# A minibinder on the polar and aromatic surface of a CopG domain protein

The surface covered by this binder combined basic side chains, a loop with exposed backbone and a hydrophobic patch. It belonged to a ribbon-helix-helix CopG domain-containing protein from Enterobacterales. Nothing here was measured in the laboratory: structures and effects on binding alike were computational predictions.

Target: MIAVSLPDDLLAKLDDVVAKTGKKRSYLIRESLSIYLESIEHMNTDKKVELKTSKPFYETLIEEFKESTELVTDARKSPFTMFSDNGKLYVLNAKGNTRALDESSVNKFFDAFKATGSASPISYHDITFNSSYLLAALKNLMEREAL

Starting binder: QSAYDRDYRIIREILEENFGEEYSEAEAEEFLDEFYEIADIDPYNPDFDPEFDKSTFREYAREFRRRRRA

The two are predicted to dock like this:
């Protein structure tokens, strides 16, 4: 365990996110730091440049999940399956509901993620209510360096 | 389980107060489960004990009713 001092304005932003998402400060700090450090590790490779300029996120998901893939949501650890079929992207959740992911909403989600970096599904509810699955898929692809 | 019990009480209040319908215990539990799925919350994990204001629950209650299609 370590102690860090945060600037007052950053702490205020953090506390605002806590209030909106209900996630603890320690969770948000840990996830934000993990994301940032992973991005720094990629600055020493050309892969980062290629991924950021190549294709829409929806197309990336379709290509990466052609085979049905079991994933888990980040905090709840709720299992779900992501798969593509005939050029369309789907989630099968733990309750057995199949949800088609709208292309426009998926791409808008990724644009919003690039702008804010939020790991909270509540931050995306104006765009999609499937963001818990999209965040898990995004984390999986980042870990694979397929982005 | 105190985070779940807290959230359950809040959801019961919101459903009764804002929609004018009686919801069974099973329906309130289903709403809460759907909320946790959408928001990616594990109410049983002590490291993640979220607290939400009522406005957050009201927003998700509208989505729950939309998905119910009744």
């Amino acid at each position: 365990m370590i102690a860090v001092s945060l600037p007052d304005d950053l702490l205020a932003k953090l506390d605002d996110v806590v209030a909106k998402t209900g996630k603890k400060r320690s969770y948000l700090i840990r996830e934000s730091l993990s994301i940032y450090l992973e991005s720094i590790e990629h600055m020493n490779t050309d892969k980062k440049v290629e991924l950021k300029t190549s294709k829409p996120f929806y197309e990336t998901l379709i290509e990466e999940f052609k085979e049905s893939t079991e994933l888990v949501t980040d905090a709840r650890k709720s299992p779900f399956t992501m798969f593509s079929d005939n050029g369309k992207l789907y989630v099968l959740n733990a309750k057995g509901n199949t949800r088609a992911l709208d292309e426009s909403s998926v791409n808008k989600f990724f644009d919003a993620f690039k702008a804010t970096g939020s790991a909270s599904p509540i931050s995306y509810h104006d765009i999609t209510f499937n963001s818990s699955y999209l965040l898990a898929a995004l984390k999986n692809l980042m870990e694979r360096e397929a982005l | 389980q105190s985070a779940y019990d807290r959230d359950y009480r809040i959801i019961r209040e919101i459903l009764e107060e804002n929609f004018g319908e009686e919801y069974s215990e099973a329906e309130a539990e289903e709403f809460l489960d759907e909320f946790y799925e959408i928001a990616d919350i594990d109410p049983y994990n002590p490291d993640f004990d979220p607290e939400f204001d009522k406005s957050t629950f009201r927003e998700y209650a509208r989505e729950f009713r939309r998905r119910r299609r009744a």

The binder had 70 residues, and every residue named with a higher number belonged to the target. Binder helix 2 faced the target's Arg76, Lys95 and Arg99, the following loop reached Ala75 and Ile122, and helix 3 lay against Phe129. Each variant was made from the baseline, the best design so far, and its substitutions were carried forward only if it became the new baseline.

## Helix 2 and its neighbours

The first variant combined E30Q and D33Y. Binder Glu30 had no steady contact, while Asp33 formed salt bridges with the target's Arg76 and Lys95. With these substitutions, the binder was expected to bind much less tightly. No reliable pose emerged, perhaps because the helix had shed negative charge opposite a basic surface.

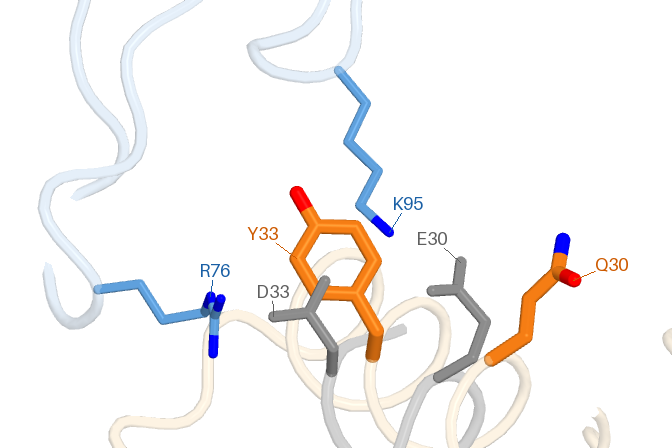
D33Y and E30Q near Arg76 and Lys95, with old side chains in gray, new ones in orange and target residues in blue. The close-ups each come from a single predicted structure, whose polar contacts are dashed; the text goes by what most predictions agree on, which may be fewer bonds.

I38G and A39M changed binder residues that rested on the target's Phe129 and Ile122, respectively. Under this pair, predicted binding was far better, and the variant became the baseline. The pose shifted: the Gly38 backbone hydrogen-bonded to the backbones of Ser131 and Ser132, and Met39 packed against Ile122, His125 and Phe129. Binder Glu30 gained a hydrogen bond to Asn97, and Glu34 to Asn93 and Asn97, while Glu37 lost its bonds to Arg76 and Ser78. Glycine plausibly allowed a close backbone approach while methionine filled the adjacent hydrophobic space, though their contributions could not be separated.

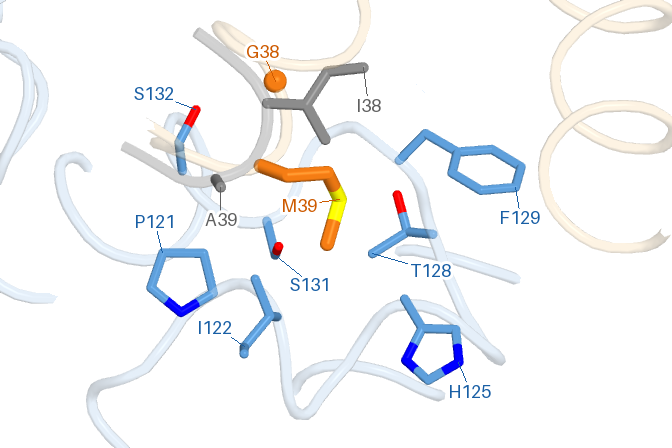
I38G and A39M with the target's Ile122, His125, Phe129, Ser131 and Ser132.

E34L and Y60R came next. Glu34 bonded to the target's Asn93, Asn97 and Arg99, and Tyr60 lay on Phe129. The verdict on the pair was a probable severe impairment, without a dependable pose. Leucine could not supply those polar bonds, and arginine brought charge to a hydrophobic contact; either might have been responsible.

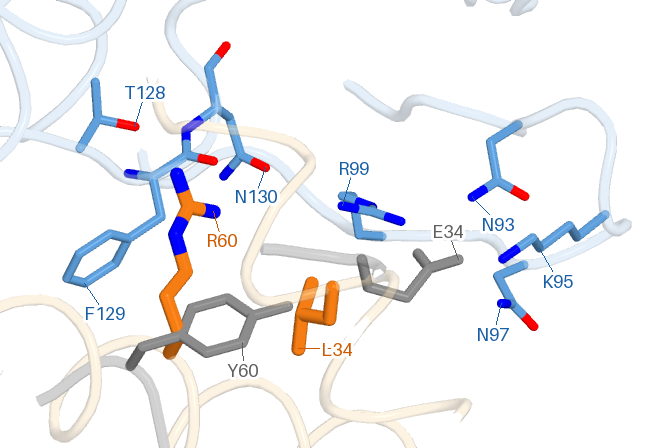
E34L and Y60R, laid onto the earlier pose, near the target's Asn93, Asn97, Arg99 and Phe129.

## The loop after helix 2 and the face of helix 3

Y36F was paired with D40N. Tyr36 only grazed the target's Arg76, whereas Asp40 hydrogen-bonded to Thr73 and the backbone of Asp74, Ala75 and Arg76. This variant's affinity was estimated to be far below the baseline's, and its placement was uncertain. A carboxylate suits a row of backbone NH groups, so the neutral amide was the likelier cause.

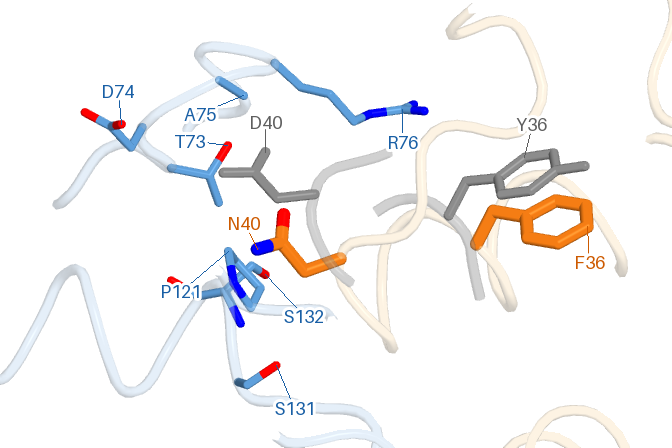
D40N and Y36F, laid onto the earlier pose, beside the target's Thr73 to Arg76.

P43T and T56L replaced a proline that brushed the target's Arg76 and a threonine that packed on Phe129. Their predicted effect was to weaken binding greatly. Thr43 made no lasting contact, Leu56 met His125, and binder Glu59 gained a hydrogen bond to that histidine. Meanwhile the Gly38–Ser131, Met39–His125 and Glu30–Asn97 contacts disappeared, suggesting that helix 2 had been unseated slightly.

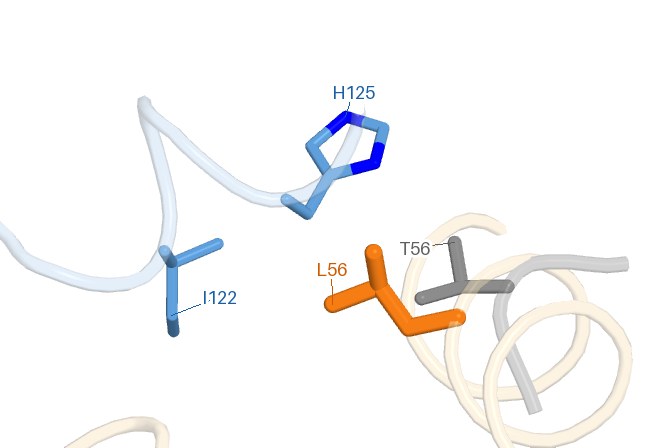
T56L near the target's Ile122 and His125, with the old binder laid onto the new pose.

D40N was then combined with E63K. Asp40 held the target's Thr73–Arg76 segment, and Glu63 packed on Phe129 and hydrogen-bonded to Asn130. With both substitutions, the binder was expected to bind far more weakly. No clear pose was found. Losing the loop's carboxylate again fitted the result, but so did the charge reversal on helix 3.

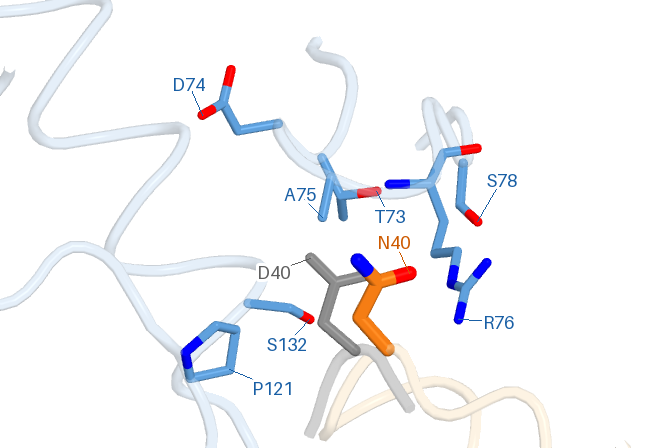
D40N with the target's Thr73, Asp74, Ala75, Arg76 and Ser132.

F35Q and Y60H altered binder rings that both lay against the target's Phe129. Under these substitutions, modelled binding was much worse. The complex had no trustworthy arrangement, possibly because the more polar replacements covered the phenyl ring poorly.

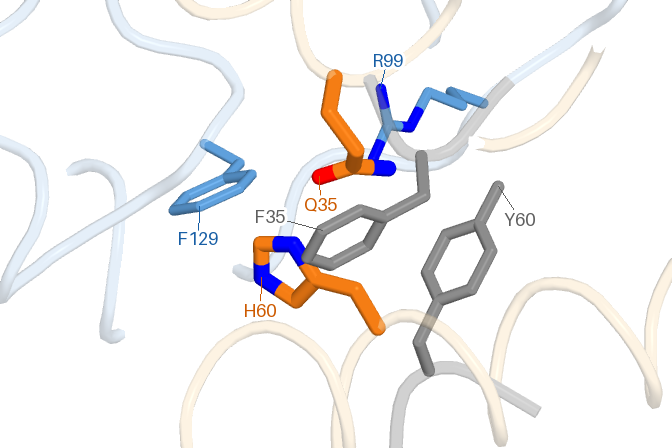
F35Q and Y60H near the target's Phe129 and Arg99.

Y36F and F48P changed the tyrosine at the fringe of the target's Arg76 and a loop phenylalanine resting on Ile122. The prediction was a probable major impairment, with the binder's position unresolved. Proline removed a large hydrophobic surface and may have distorted the loop, although Y36F was not cleared of a role.

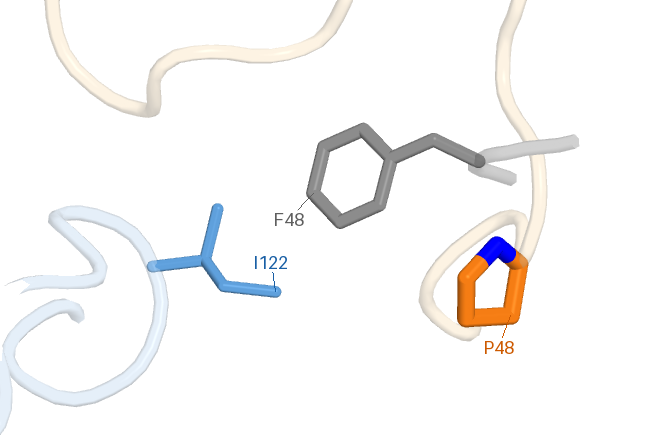
F48P, laid onto the earlier pose, beside the target's Ile122.

D40S and Y60L shortened the aspartate bound to the target's Thr73–Arg76 segment and replaced the ring on Phe129. The variant's estimated affinity fell far short of the baseline's, and no convincing pose remained. Serine probably lacked the reach and charge for the aspartate's network, and leucine may have fitted Phe129 less well.

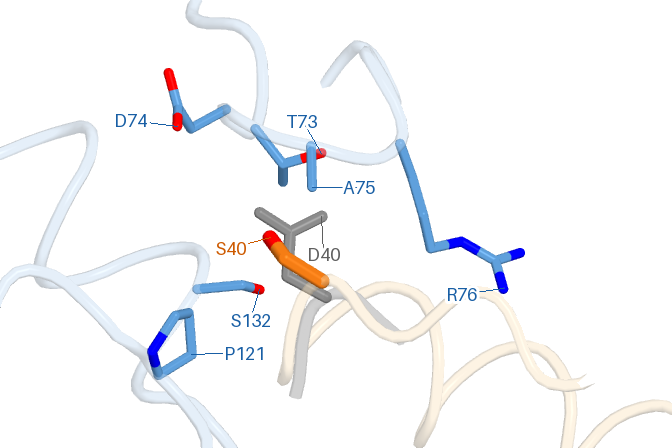
D40S, laid onto the earlier pose, with the target's Thr73 to Arg76, Pro121 and Ser132.

## Polar contacts along the helices

E34D, E59I and E63Y were made together. Glu34 engaged the target's Asn93, Asn97 and Arg99; Glu59 and Glu63 both touched Phe129, and Glu63 also bonded to Asn130. What they did to computed binding was weaken it sharply. Asp34 kept the Arg99 salt bridge and added a backbone hydrogen bond there, but missed the asparagines. Ile59 stayed on Phe129, while Tyr63 found no steady partner. Charge alone seemed insufficient at position 34, unless the changes on helix 3 accounted for the loss.

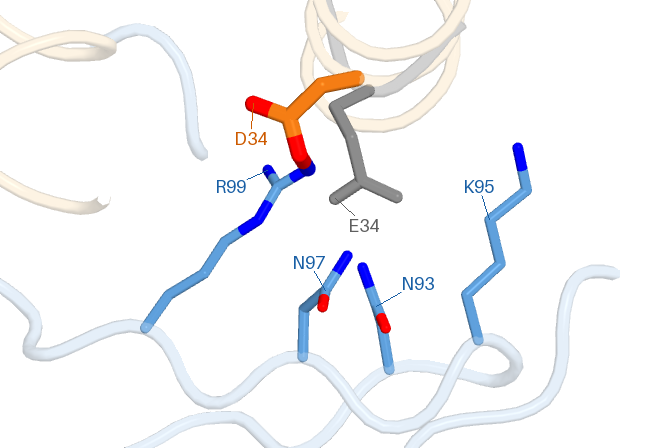
E34D with the target's Asn93, Lys95, Asn97 and Arg99.

D33N and E63S neutralized the aspartate paired with the target's Arg76 and Lys95 and the glutamate beside Phe129 and Asn130. With them, the binder was expected to hold much less tightly. Neither new residue kept a stable contact, and binder Glu37 stopped packing on Asn93. Lost charge at position 33 and lost reach at 63 were both plausible causes.

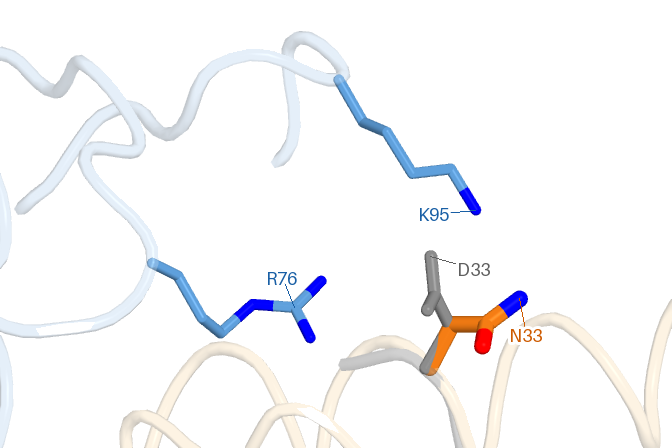
D33N near the target's Arg76 and Lys95.

D33W and G38N added bulk where Asp33 met the target's Arg76 and Lys95 and where Gly38 bonded to Ser131 and Ser132. Under this combination, predicted binding was far worse, with no credible pose. A side chain at position 38 may have obstructed the backbone approach, while tryptophan gave up the salt bridges.

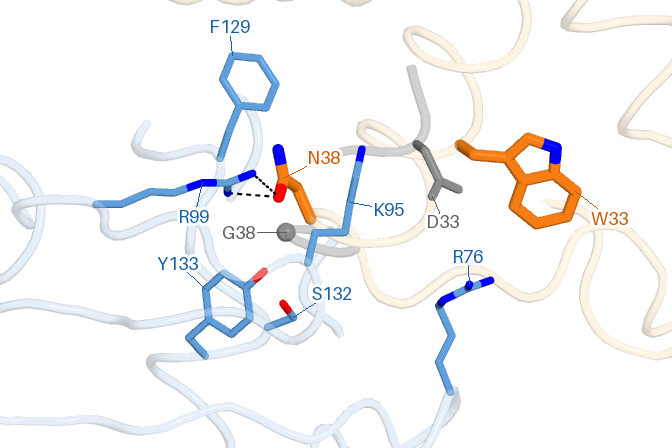
G38N and D33W among the target's Arg76, Lys95, Phe129, Ser132 and Tyr133.

## Around Ile122, His125 and Phe129

F35M and Y36A removed adjacent binder rings, one on the target's Phe129 and one just reaching Arg76. The calculation indicated a probable steep impairment and could not place the binder securely. Tyr36's slight contact explained little, so disturbed packing within the binder was a possibility.

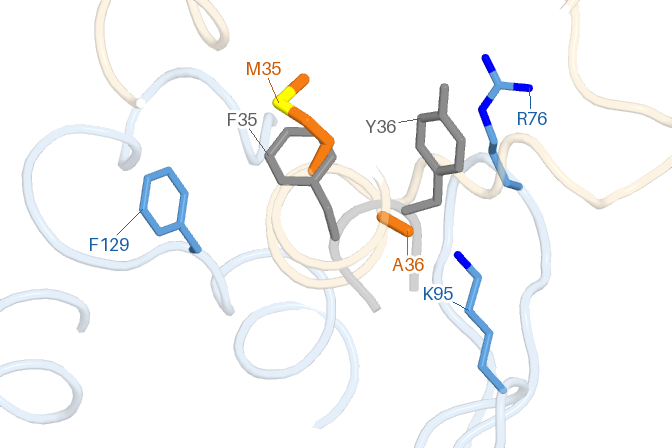
F35M and Y36A near the target's Arg76, Lys95 and Phe129.

I41L, F52K and E59M followed. Ile41 touched the target's Ile122 and made a backbone hydrogen bond with Arg76, Phe52 covered Ile122 and His125, and Glu59 lay on Phe129. Affinity was estimated to be much lower than the baseline's, and the pose was unreliable. Lysine on the hydrophobic patch was the most obvious suspect, though it was never tested alone.

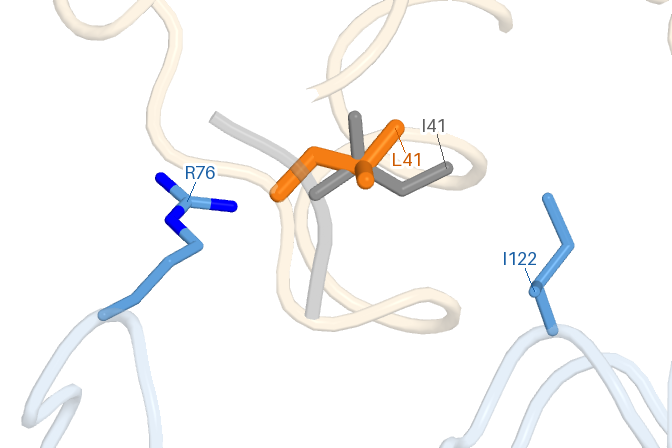
I41L beside the target's Arg76 and Ile122.

F48W and E63L changed the ring on the target's Ile122 and the glutamate contacting Phe129 and Asn130. Their computed effect was to weaken binding substantially. Trp48 and Leu63 preserved the packing, and binder Glu34 gained contact with Asn97. Leucine could not hydrogen-bond to Asn130, but the contacts did not fully explain so large a drop.

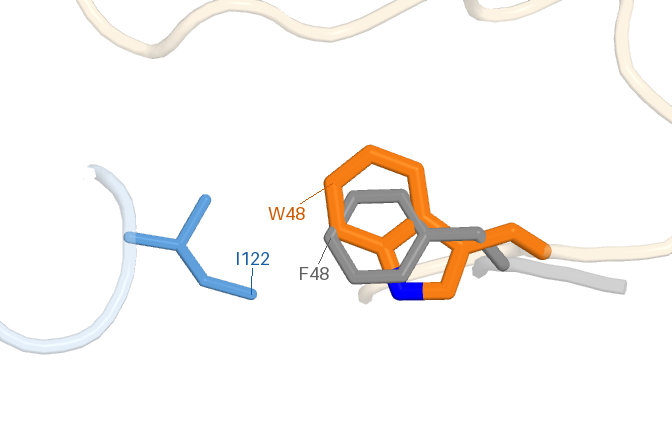
F48W beside the target's Ile122.

Y60F and A70Q removed the hydroxyl from a ring on the target's Phe129 and replaced a terminal alanine that had no steady contact. With this pair, the binder was expected to bind more tightly, and it became the baseline. Phe60 stayed on Phe129, and Gln70 remained unengaged. Binder Arg67 gained a hydrogen bond to Asn130 as Glu63 lost its own, and the Glu30–Asn97 and Glu37–Ser78 contacts lapsed. A nonpolar ring may have suited the site better, although Y60F was not isolated.

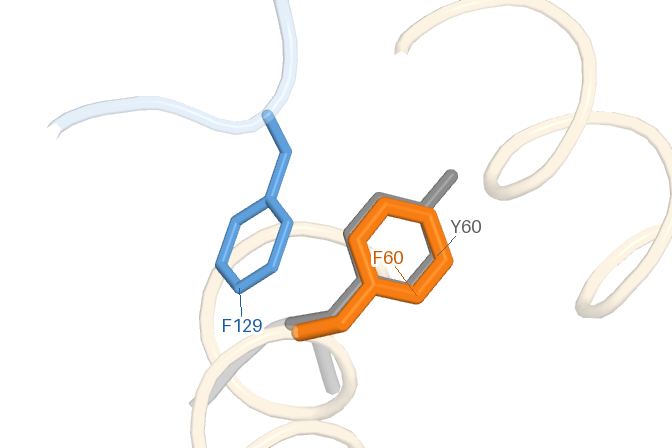
Y60F beside the target's Phe129.

## Helix 3 and the flanking contacts

F35I, E37D and R67E were introduced together. Phe35 packed on the target's Phe129, Glu37 bonded to Asn93, Ser132 and Tyr133, and Arg67 bonded to Asn130 while lying against the like-charged Arg99. Under these substitutions, predicted binding was better, and all three entered the baseline.

Ile35 remained on Phe129, and Asp37 exchanged Asn93 for Ser78. Glu67 formed a salt bridge with Arg99, kept the Asn130 bond, packed along Arg99–Leu101 and paired backbones with Ala100. Among other changes, binder Tyr36 and Met39 gained backbone hydrogen bonds with Arg76 and Phe129, respectively, while Asp33 lost its Arg76 salt bridge. Turning repulsion into attraction was an appealing explanation, but the credit belonged to the set.

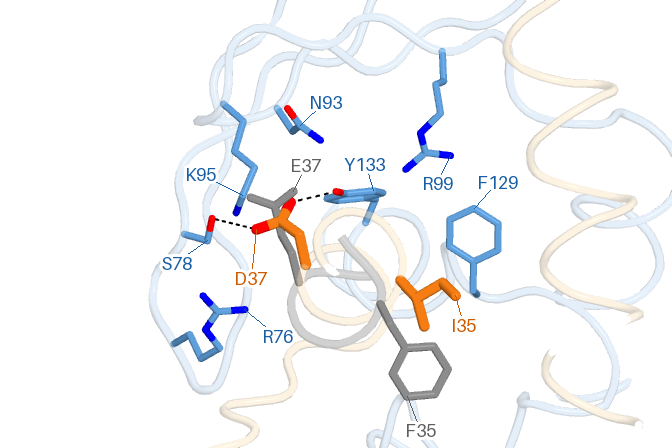
E37D and F35I with the target's Ser78, Asn93, Phe129 and Tyr133.

P50Y and T56E replaced a loop proline on the target's Ile122 and a threonine that skimmed His125. The outcome was a probable large impairment. Both new side chains hydrogen-bonded to His125, and Tyr50 packed on it and Ile122, but the Phe52–His125 and Asp40–Thr73 packing was lost. Tyrosine may have crowded its neighbours or loosened a loop that proline had stiffened.

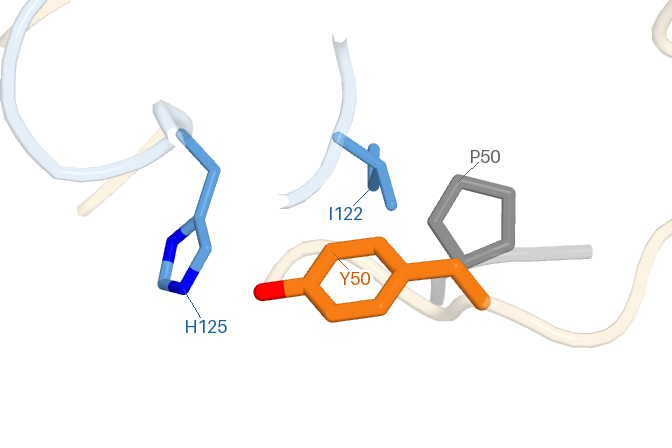
P50Y beside the target's Ile122 and His125.

T56E was also paired with E59L; Thr56 lay at the edge of the target's His125, and Glu59 by now had no steady contact. This variant's affinity was estimated to be close to the baseline's, and it was not kept. Glu56 bonded to His125, Leu59 packed on Asp126 and Ile127, and further contacts formed with Lys95, Ser105 and Thr128. However, binder Glu67 lost its Arg99 packing and Ala100 backbone bond, perhaps cancelling the gains. The comparison pointed to P50Y as the earlier liability, unless E59L had compensated here.

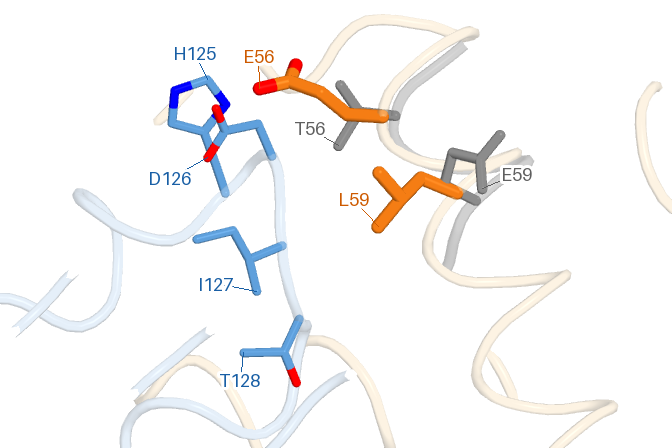
T56E and E59L along the target's His125, Asp126, Ile127 and Thr128.

## The interface as a whole

The best design carried F35I, E37D, I38G, A39M, Y60F, R67E and A70Q. It had a confidently modelled interface and was predicted to bind far better than the starting binder.

Final binder: QSAYDRDYRIIREILEENFGEEYSEAEAEEFLDEIYDGMDIDPYNPDFDPEFDKSTFREFAREFRRERRQ

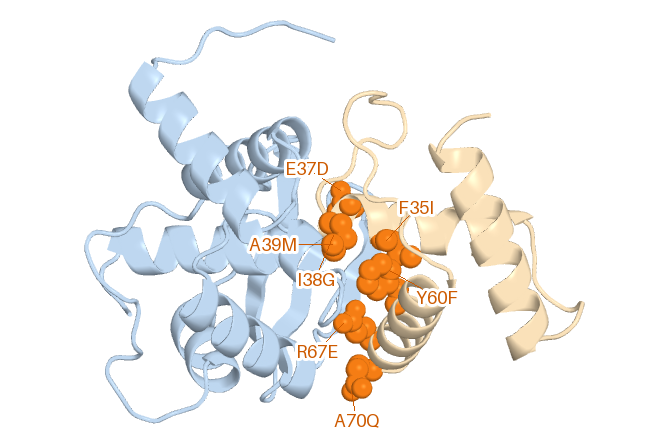
The final complex, with the target in pale blue, the binder in pale orange and side chains that differ from the start as orange spheres.

The predictions favored a close backbone fit on helix 2, with binder Gly38 against the target's Ser131 and Ser132 and Met39 spanning Ile122, His125 and Phe129. Around these, they favored hydrophobic cover: Ile35, Phe60 and Phe64 on Phe129, and Phe48, Pro50 and Phe52 on Ile122.

The polar sites appeared to want carboxylates of the appropriate length: Asp40 for the Thr73–Arg76 segment, Glu34 for Asn93, Asn97 and Arg99, Asp37 for Ser78 and Tyr133, Glu63 for Thr128 and Asn130, and Glu67 opposite Arg99.

Although substitutions were never tested singly, the predictions argued against replacing the acids at 33, 34, 40 and 63, adding a side chain at 38, or putting polar groups on the hydrophobic patch. Extra contacts near His125 brought no predicted benefit when established ones were given up in exchange.